The starting design is an antibody Fv directed at a chorismate mutase from Sphingomonadaceae.

Target: MTDQTLAELERIRKDIESLDHDIVALVARRLDLCRAVAPLKMSAGLEAHIPHRVQLVIDRWMSHAVERGINPELMRSICGQIIAEGETLQIEKMQQAESSS

Starting design: VH: DVQLQESGPSLVKPSQTLSLTCSVTGDSLTSGLWSWIRKFPGNRLEYMGYVNFEDRTNYNPSLKSRISITRDTSKNQYYLDLNSVTTEDTATYYCANIIHDYWGQGTLVTVSA VL: DIVLTQSPATLSVTPGNSVSLSCRASQSVSTVLHWYQQKSHESPRLLIKYATTRHSGIPSRFSGSGSGTDFTLSINSVETEDFGMYFCQQLSYNRFTFGGGTKLEIK

Here is the predicted structure of the unmutated complex.
């Protein structure tokens, strides 16, 4: 393996690590917004889990994946896990609000 | 249950515009890639293009100058317009959502003088 | 511009025997390749998605394999209802194309 090949590999790895930081930050921001929606759902009489809304979001992620040449089943799995965590955070916030009253 | 149904003329004259409607029931157009596919005599399939849930389109390059795919979410319909048709455009036309494998039954359109 | 080449164009088989259908892509499509069946006067029916995953309700005698450029649909113990056209389709980013098809017919 040449020194030039090793240097190129290291450059790509650093770019990947920078993207990893951004991906985690965007997921964290999305989860913050999910938490912020909880009191609005309570005021509207909605539960944290809304099945057809969940399906709509997943379908949109899968559509984006297809457009970008990404396996849409990968995006279904990732999106599903992020939604499940967001719902957990909403339930926790809703329970805190009920306990404080 | 989701159903897709093509409608439009079965006969179109050369040089005219072929216009088809896909009516969708049981789901909404607010997600997915809403596609048109055609089957020529001799069983060759051609992917024509799609409109997505944000009104972005992607067209087969061979059709790019002649094709328009649009949607109307209030009617839950999407449309194909194919301009300047020739007899080579004679085919069975399908609407489809390829994410979920929903297909219409297909409609035969003949281009003939 | 991804071209999918299916072979053979026609495959004659006695029911009960097994067959393999080939689809070759002109450039890599990773695993984003589907197999469809189309019988006369019907819409295409999805059999295998993402090269290897059977779609819901598809009998286990259908299986898919391959990645990159070479893909195979296998039918173990062909039944009379299996005769018809078989198409591969690739769904790589904005390059949606179909293969030319293989006709499966009774020997």
């Amino acid at each position: 393996m040449t020194d030039q090949t090793l240097a190129e590999l290291e450059r790509i790895r650093k770019d990947i690590e920078s993207l990893d930081h951004d991906i985690v930050a965007l997921v964290a921001r999305r989860l913050d917004l999910c938490r912020a929606v909880a009191p609005l759902k309570m005021s509207a009489g909605l539960e944290a889990h809304i099945p057809h809304r969940v399906q709509l979001v997943i379908d949109r992620w899968m559509s984006h994946a297809v457009e970008r040449g990404i396996n849409p089943e990968l995006m279904r799995s990732i999106c599903g896990q992020i939604i499940a965590e967001g719902e957990t955070l909403q339930i926790e916030k809703m329970q805190q609000a009920e306990s404080s009253s | 249950d989701v159903q897709l149904q093509e409608s439009g003329p079965s006969l179109v004259k050369p040089s005219q515009t072929l216009s088809l409607t896909c009516s969708v029931t049981g789901d909404s157009l607010t997600s997915g890639l809403w596609s048109w596919i055609r089957k020529f005599p001799g069983n060759r399939l051609e992917y024509m293009g799609y409109v997505n849930f944000e009104d972005r389109t992607n067209y087969n390059p061979s059709l790019k100058s002649r094709i328009s795919i649009t949607r109307d979410t209030s009617k839950n319909q999407y449309y194909l317009d194919l301009n300047s048709v020739t007899t080579e455009d004679t085919a069975t036309y399908y609407c489809a959502n390829i994410i979920h494998d929903y297909w219409g039954q297909g409609t035969l359109v003949t281009v003939s003088a | 511009d991804i071209v999918l080449t299916q072979s053979p164009a026609t495959l004659s088989v006695t029911p009960g025997n097994s067959v393999s259908l080939s689809c070759r892509a002109s450039q890599s499509v990773s695993t984003v390749l589907h197999w469809y069946q189309q019988k006369s006067h019907e819409s295409p029916r999805l059999l295998i998605k993402y090269a290897t995953t059977r779609h819901s309700g598809i009998p286990s005698r259908f299986s898919g394999s391959g990645s990159g450029t070479d893909f195979t649909l296998s039918i173990n113990s062909v039944e009379t209802e299996d005769f018809g056209m078989y198409f591969c389709q690739q769904l790589s980013y904005n390059r949606f194309t179909f293969g030319g098809g293989t006709k499966l017919e009774i020997k």

A structure prediction model generates every structure and binding outcome described here; none is measured. Residues are numbered sequentially along each chain, and binder residues are marked heavy or light.

The heavy chain lies along a target helix, from Asp59 to Glu67. Heavy Tyr50, Asn52 and Arg56 converge on target Glu67, while heavy Leu33, heavy Ile99 and light Phe96 gather around target Val66. Light Tyr50 reaches target Asn71 and Pro72. This design is the first incumbent, and each mutant is built on the best so far.

## Mutant 1: heavy 30

Heavy T30D replaces a threonine whose backbone hydrogen-bonds to target Arg60. On a quick pass, it seems to help predicted binding, and it becomes the incumbent. The backbone bond persists. A negative charge near the arginine may be favorable, although no salt bridge appears.

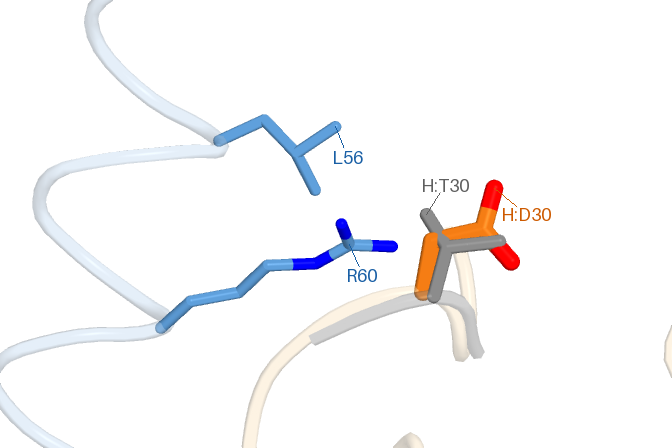
Heavy T30D beside target Leu56 and Arg60, with the old side chain gray, the new one orange and target residues blue. These views use one predicted model apiece and draw its polar contacts as dashes; a bond that most other predictions lack is treated as absent in the text.

## Mutant 2: heavy 31, light 91

Consider heavy S31D with light L91E. The serine packs on target Asp59 and Arg60; the leucine grazes target Val66 and Gly69. Relative to the incumbent, predicted affinity is sharply lowered. Heavy Asp31 sits close to target Asp59, and heavy His100 loses its hydrogen bond to that residue. Repulsion is plausible, but light Glu91, a charge beside a hydrophobic valine, may also contribute.

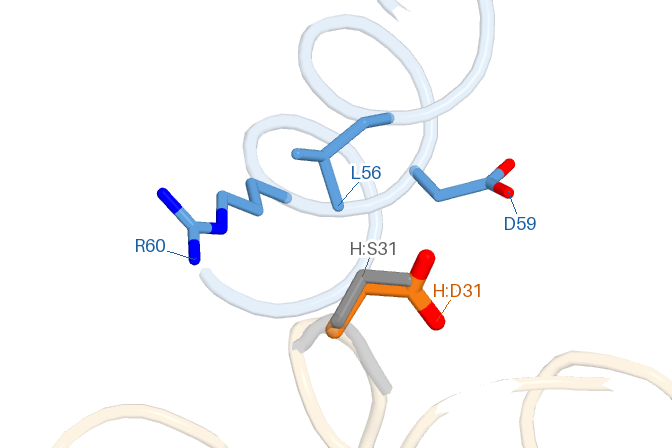
Heavy S31D with target Leu56, Asp59 and Arg60.

## Mutant 3: heavy 32 and 100, light 92

This mutant combines heavy G32N, heavy H100N and light S92L. The glycine backbone bonds to target Ser63, the histidine bonds to target Asp59, and the serine has no steady contact. The set seems to favor complex formation in the model, and all three carry forward.

Heavy Asn32 keeps the backbone bond, and light Leu92 now packs on target Gly69. Heavy Asn100 only brushes Asp59, and heavy Tyr50 loses its hydrogen bond to target Glu67. Added packing may outweigh these losses, but no substitution is isolated.

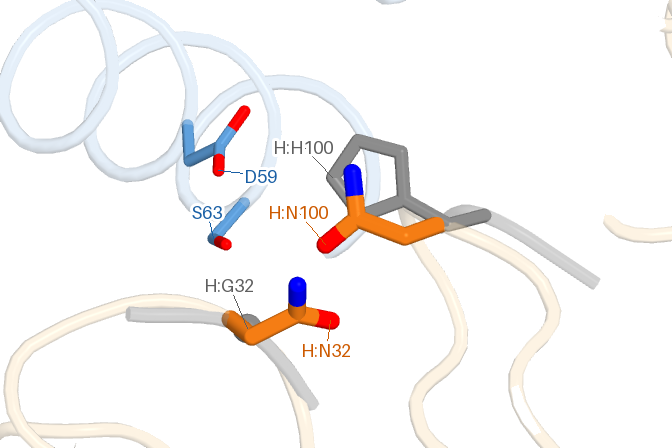
Heavy G32N and H100N with target Asp59 and Ser63.

## Mutant 4: heavy 99, light 50 and 92

Heavy I99V shortens a residue resting on target Met62 and Ser63. Light Y50F alters the ring against target Asn71, Pro72 and Glu73, and light L92F the contact with target Gly69. In summary, the prediction is a large setback. No reliable binding pose emerges, so these conservative-looking substitutions cannot be judged separately.

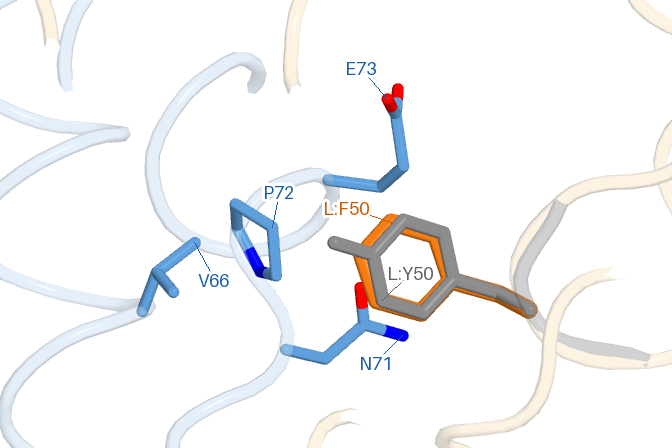
Light Y50F, overlaid on the earlier pose, with target Val66, Asn71, Pro72 and Glu73.

## Mutant 5: heavy 30 and 50

Heavy D30P changes the residue backbone-bonded to target Arg60, and heavy Y50I the ring lying against target Glu67. Predicted affinity decreases steeply from the incumbent's. The model cannot place the binder with confidence. Proline may distort the loop, or isoleucine may fail to fill the ring's space.

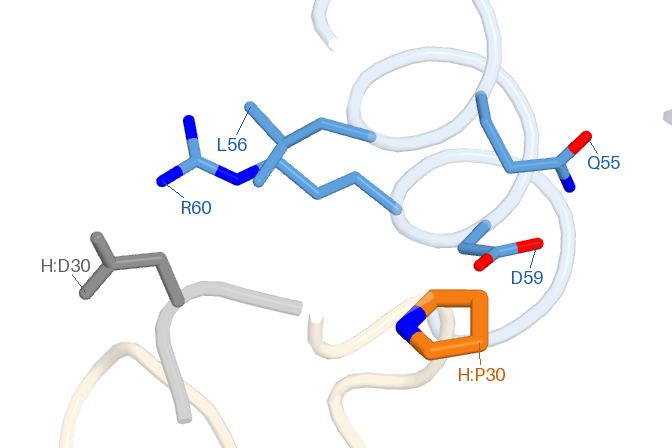
Heavy D30P, overlaid on the earlier pose, with target Gln55, Leu56, Asp59 and Arg60.

## Mutant 6: heavy 32, 33 and 99

The substitutions are heavy N32G, L33F and I99L. All three old residues touch target Ser63; the leucine also covers Val66 and Glu67, and the isoleucine Met62. At first pass, they seem to hurt predicted binding badly.

Heavy Gly32 loses the backbone bond, and heavy Leu99 keeps only Met62. Heavy Phe33 retains its partners, but heavy Tyr50 and Asn52 stop packing on Glu67, though Tyr50 regains its hydrogen bond. The bulkier ring may displace its neighbors.

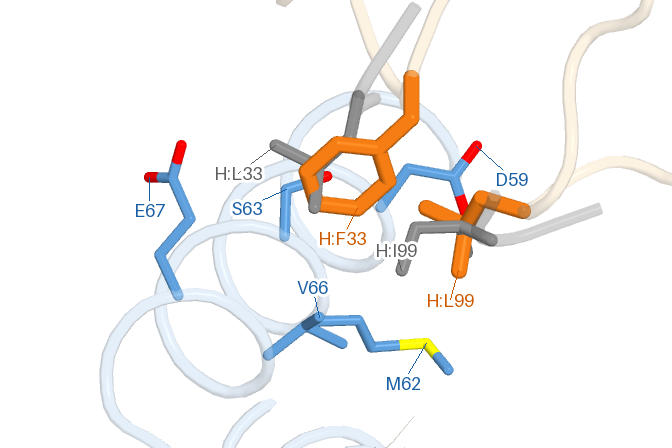
Heavy L33F and I99L with target Asp59, Met62, Ser63, Val66 and Glu67.

## Mutant 7: heavy 31 and 53, light 50

Consider heavy S31I, heavy F53Q and light Y50N. The serine packs on target Leu56, Asp59 and Arg60, the phenylalanine on Arg60, Ser63 and His64, and the tyrosine on Asn71 through Glu73. Modelled affinity is greatly lowered.

Heavy Ile31 and Gln53 hardly reach the target, and light Asn50 keeps only Glu73. Heavy Asn100 gains a bond to Asp59, but both heavy-chain backbone bonds, to Arg60 and Ser63, vanish. Removing two broad rings probably loosens the fit.

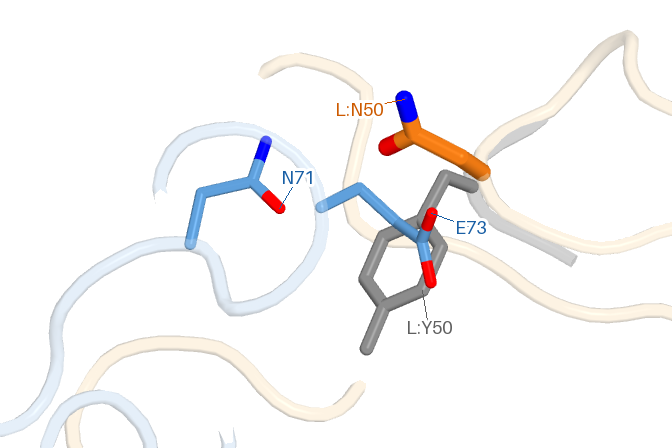
Light Y50N with target Asn71 and Glu73, the old binder overlaid on the new pose.

## Mutant 8: heavy 53, light 92 and 96

Heavy F53L replaces the ring spanning target Arg60, Ser63 and His64. Light L92S and F96Y change contacts with target Gly69 and Val66, respectively. Together they seem to strongly disfavor the modelled complex. No dependable pose remains; lost hydrophobic surface is a possible cause.

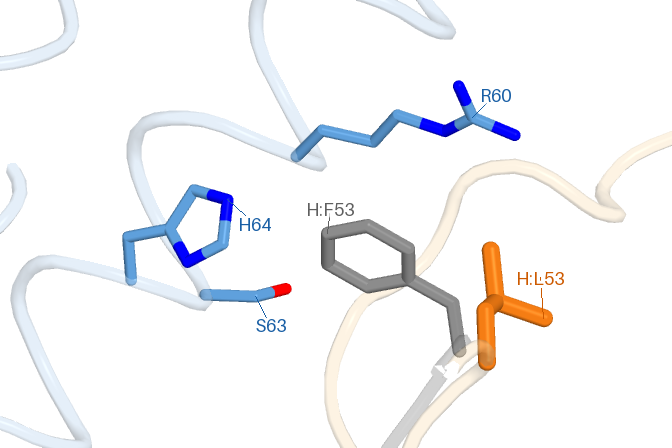
Heavy F53L, overlaid on the earlier pose, with target Arg60, Ser63 and His64.

## Mutant 9: heavy 33

Heavy L33I swaps in an isomer of the leucine that covers target Ser63, Val66 and Glu67. The predicted result is a major setback. Isoleucine merely skims Ser63 and Val66. Heavy Asn32 now bonds to target Asp59, but heavy Asp27 also approaches that like charge. Branching next to the backbone probably fits this spot poorly and shifts the loop.

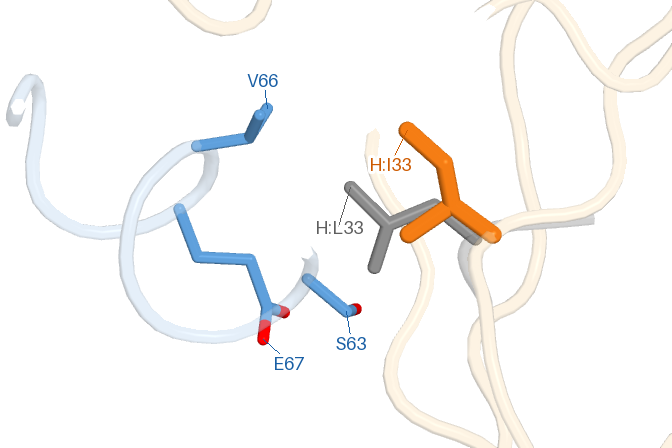
Heavy L33I with target Ser63, Val66 and Glu67.

## Mutant 10: heavy 31

Heavy S31D, now alone, replaces the serine against target Leu56, Asp59 and Arg60. With the incumbent as reference, computed affinity decreases. The aspartate loses the Arg60 contact and again sits near Asp59, which supports repulsion as the cause. Acid suits heavy position 30 but not its neighbor.

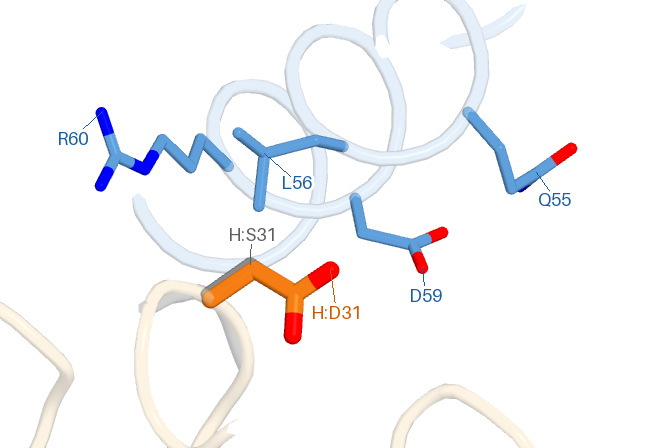
Heavy S31D with target Gln55, Leu56, Asp59 and Arg60.

## Mutant 11: heavy 33, 50 and 99

Heavy L33I returns with heavy Y50W and I99L. The leucine touches target Ser63, Val66 and Glu67, the tyrosine Glu67, and the isoleucine Met62 and Ser63. A quick look suggests they hurt predicted binding, though less severely than L33I alone.

Heavy Ile33 packs on Ser63 and Val66, Trp50 on Glu67, and Leu99 on Met62 and Val66, so the companions may partly compensate. Still, heavy Asn32 trades its Ser63 bond for one to Asp59, and heavy Asp27 again nears that acid.

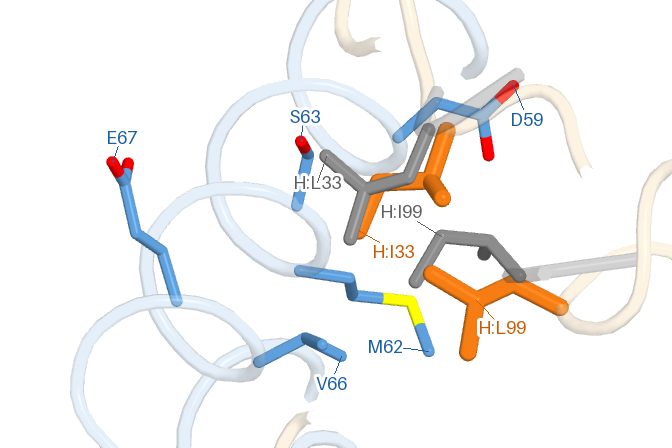
Heavy I99L and L33I with target Asp59, Met62, Ser63, Val66 and Glu67.

## Mutant 12: heavy 31 and 52, light 31

Consider heavy S31Y, heavy N52R and light T31Y. The serine lies against target Leu56, Asp59 and Arg60, the asparagine bonds to Glu67, and the threonine grazes Asn71. Expected affinity is markedly lowered, and the pose becomes uncertain. Arginine could complement Glu67 in charge, but three larger side chains may crowd the interface.

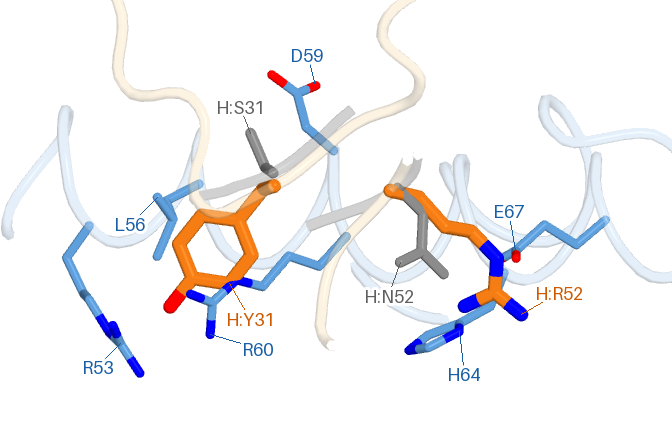
Heavy S31Y and N52R, overlaid on the earlier pose, with target Arg53, Leu56, Asp59, Arg60, His64 and Glu67.

## Mutant 13: heavy 30, light 96

Heavy D30Y changes the residue backbone-bonded to target Arg60, and light F96Y adds a hydroxyl to the ring on target Val66. The pair seems to heavily disfavor complex formation in the prediction. Both contacts survive, so they do not explain the drop. The lost charge or a buried hydroxyl could matter.

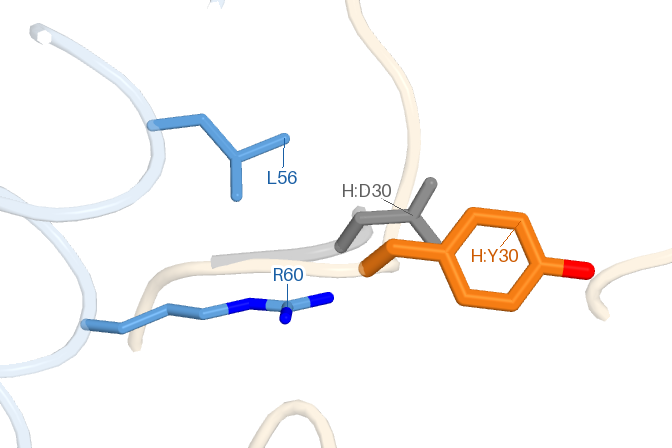
Heavy D30Y with target Leu56 and Arg60.

## Mutant 14: heavy 52, light 95

Heavy N52S shortens a residue that packs on and bonds to target Glu67; light R95H replaces one with no stable contact. In summary, this is a predicted improvement, and both join the incumbent. Heavy Ser52 scarcely touches Glu67 and light His95 stays clear of the target, but light Leu92 gains target Ile70. The binder may settle differently, and the asparagine's bond appears dispensable.

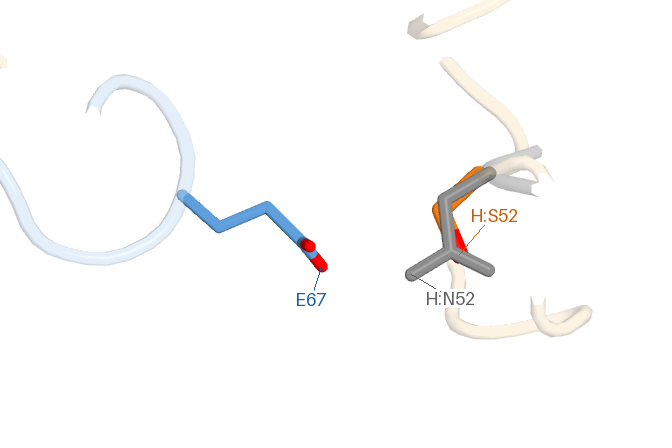
Heavy N52S with target Glu67.

## Mutant 15: heavy 52 and 53, light 92

The substitutions are heavy S52L, heavy F53L and light L92F. The serine brushes target Glu67, the phenylalanine spans Arg60, Ser63 and His64, and the leucine rests on Ile70. Predicted affinity decreases drastically, with no trustworthy pose. F53L and L92F have each appeared in another mutant without a clear pose, but never alone.

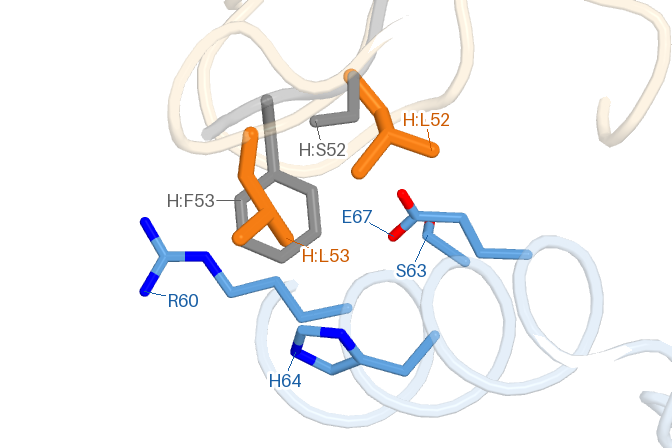
Heavy F53L and S52L, overlaid on the earlier pose, with target Arg60, Ser63, His64 and Glu67.

## Mutant 16: heavy 29, light 91

Heavy L29M changes a residue with no lasting target contact, and light L91I one that grazes target Val66. On a quick pass, they seem to help predicted binding, and both are kept. Neither gains a contact, but heavy Asp30 now packs on target Leu56, suggesting an indirect adjustment of the loop.

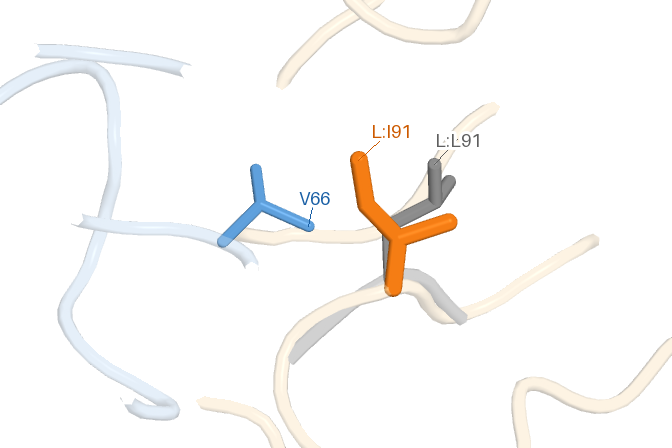
Light L91I with target Val66.

## The resulting design

Mutant 16 is the best overall, with a confidently modelled interface and far better predicted binding than the start. It carries heavy L29M, T30D, G32N, N52S and H100N, and light L91I, S92L and R95H.

Final design: VH: DVQLQESGPSLVKPSQTLSLTCSVTGDSMDSNLWSWIRKFPGNRLEYMGYVSFEDRTNYNPSLKSRISITRDTSKNQYYLDLNSVTTEDTATYYCANIINDYWGQGTLVTVSA VL: DIVLTQSPATLSVTPGNSVSLSCRASQSVSTVLHWYQQKSHESPRLLIKYATTRHSGIPSRFSGSGSGTDFTLSINSVETEDFGMYFCQQILYNHFTFGGGTKLEIK

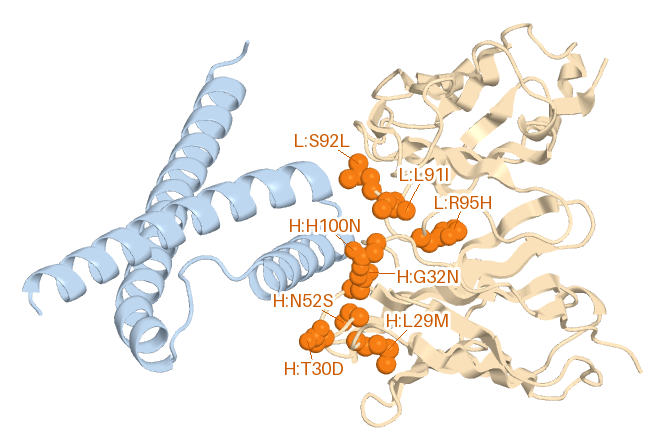
The whole final complex, with the target pale blue, the binder pale orange and side chains that differ from the start as orange spheres.

## What the target wants

The predictions favor hydrophobic coverage of the target helix: heavy Leu33 across Ser63, Val66 and Glu67, heavy Phe53 across Arg60, Ser63 and His64, heavy Ile99 on Met62, and light Phe96 on Val66. Beyond the helix, they favor light Leu92 on target Gly69 and Ile70, and light Tyr50 on Pro72 and Glu73.

The preferred polar arrangement has an acid at heavy 30, a small neutral residue at heavy 31, and backbone bonds to target Arg60 and Ser63. Around target Glu67, it keeps heavy Tyr50 and the heavy Arg56 salt bridge, with a small residue at heavy 52.

The clearest things to avoid are aspartate at heavy 31, beside target Asp59, and isoleucine at heavy 33, since each lowers predicted binding on its own. The other side-chain preferences, apart from heavy Asp30, rest on combined substitutions or on contacts alone and are less certain.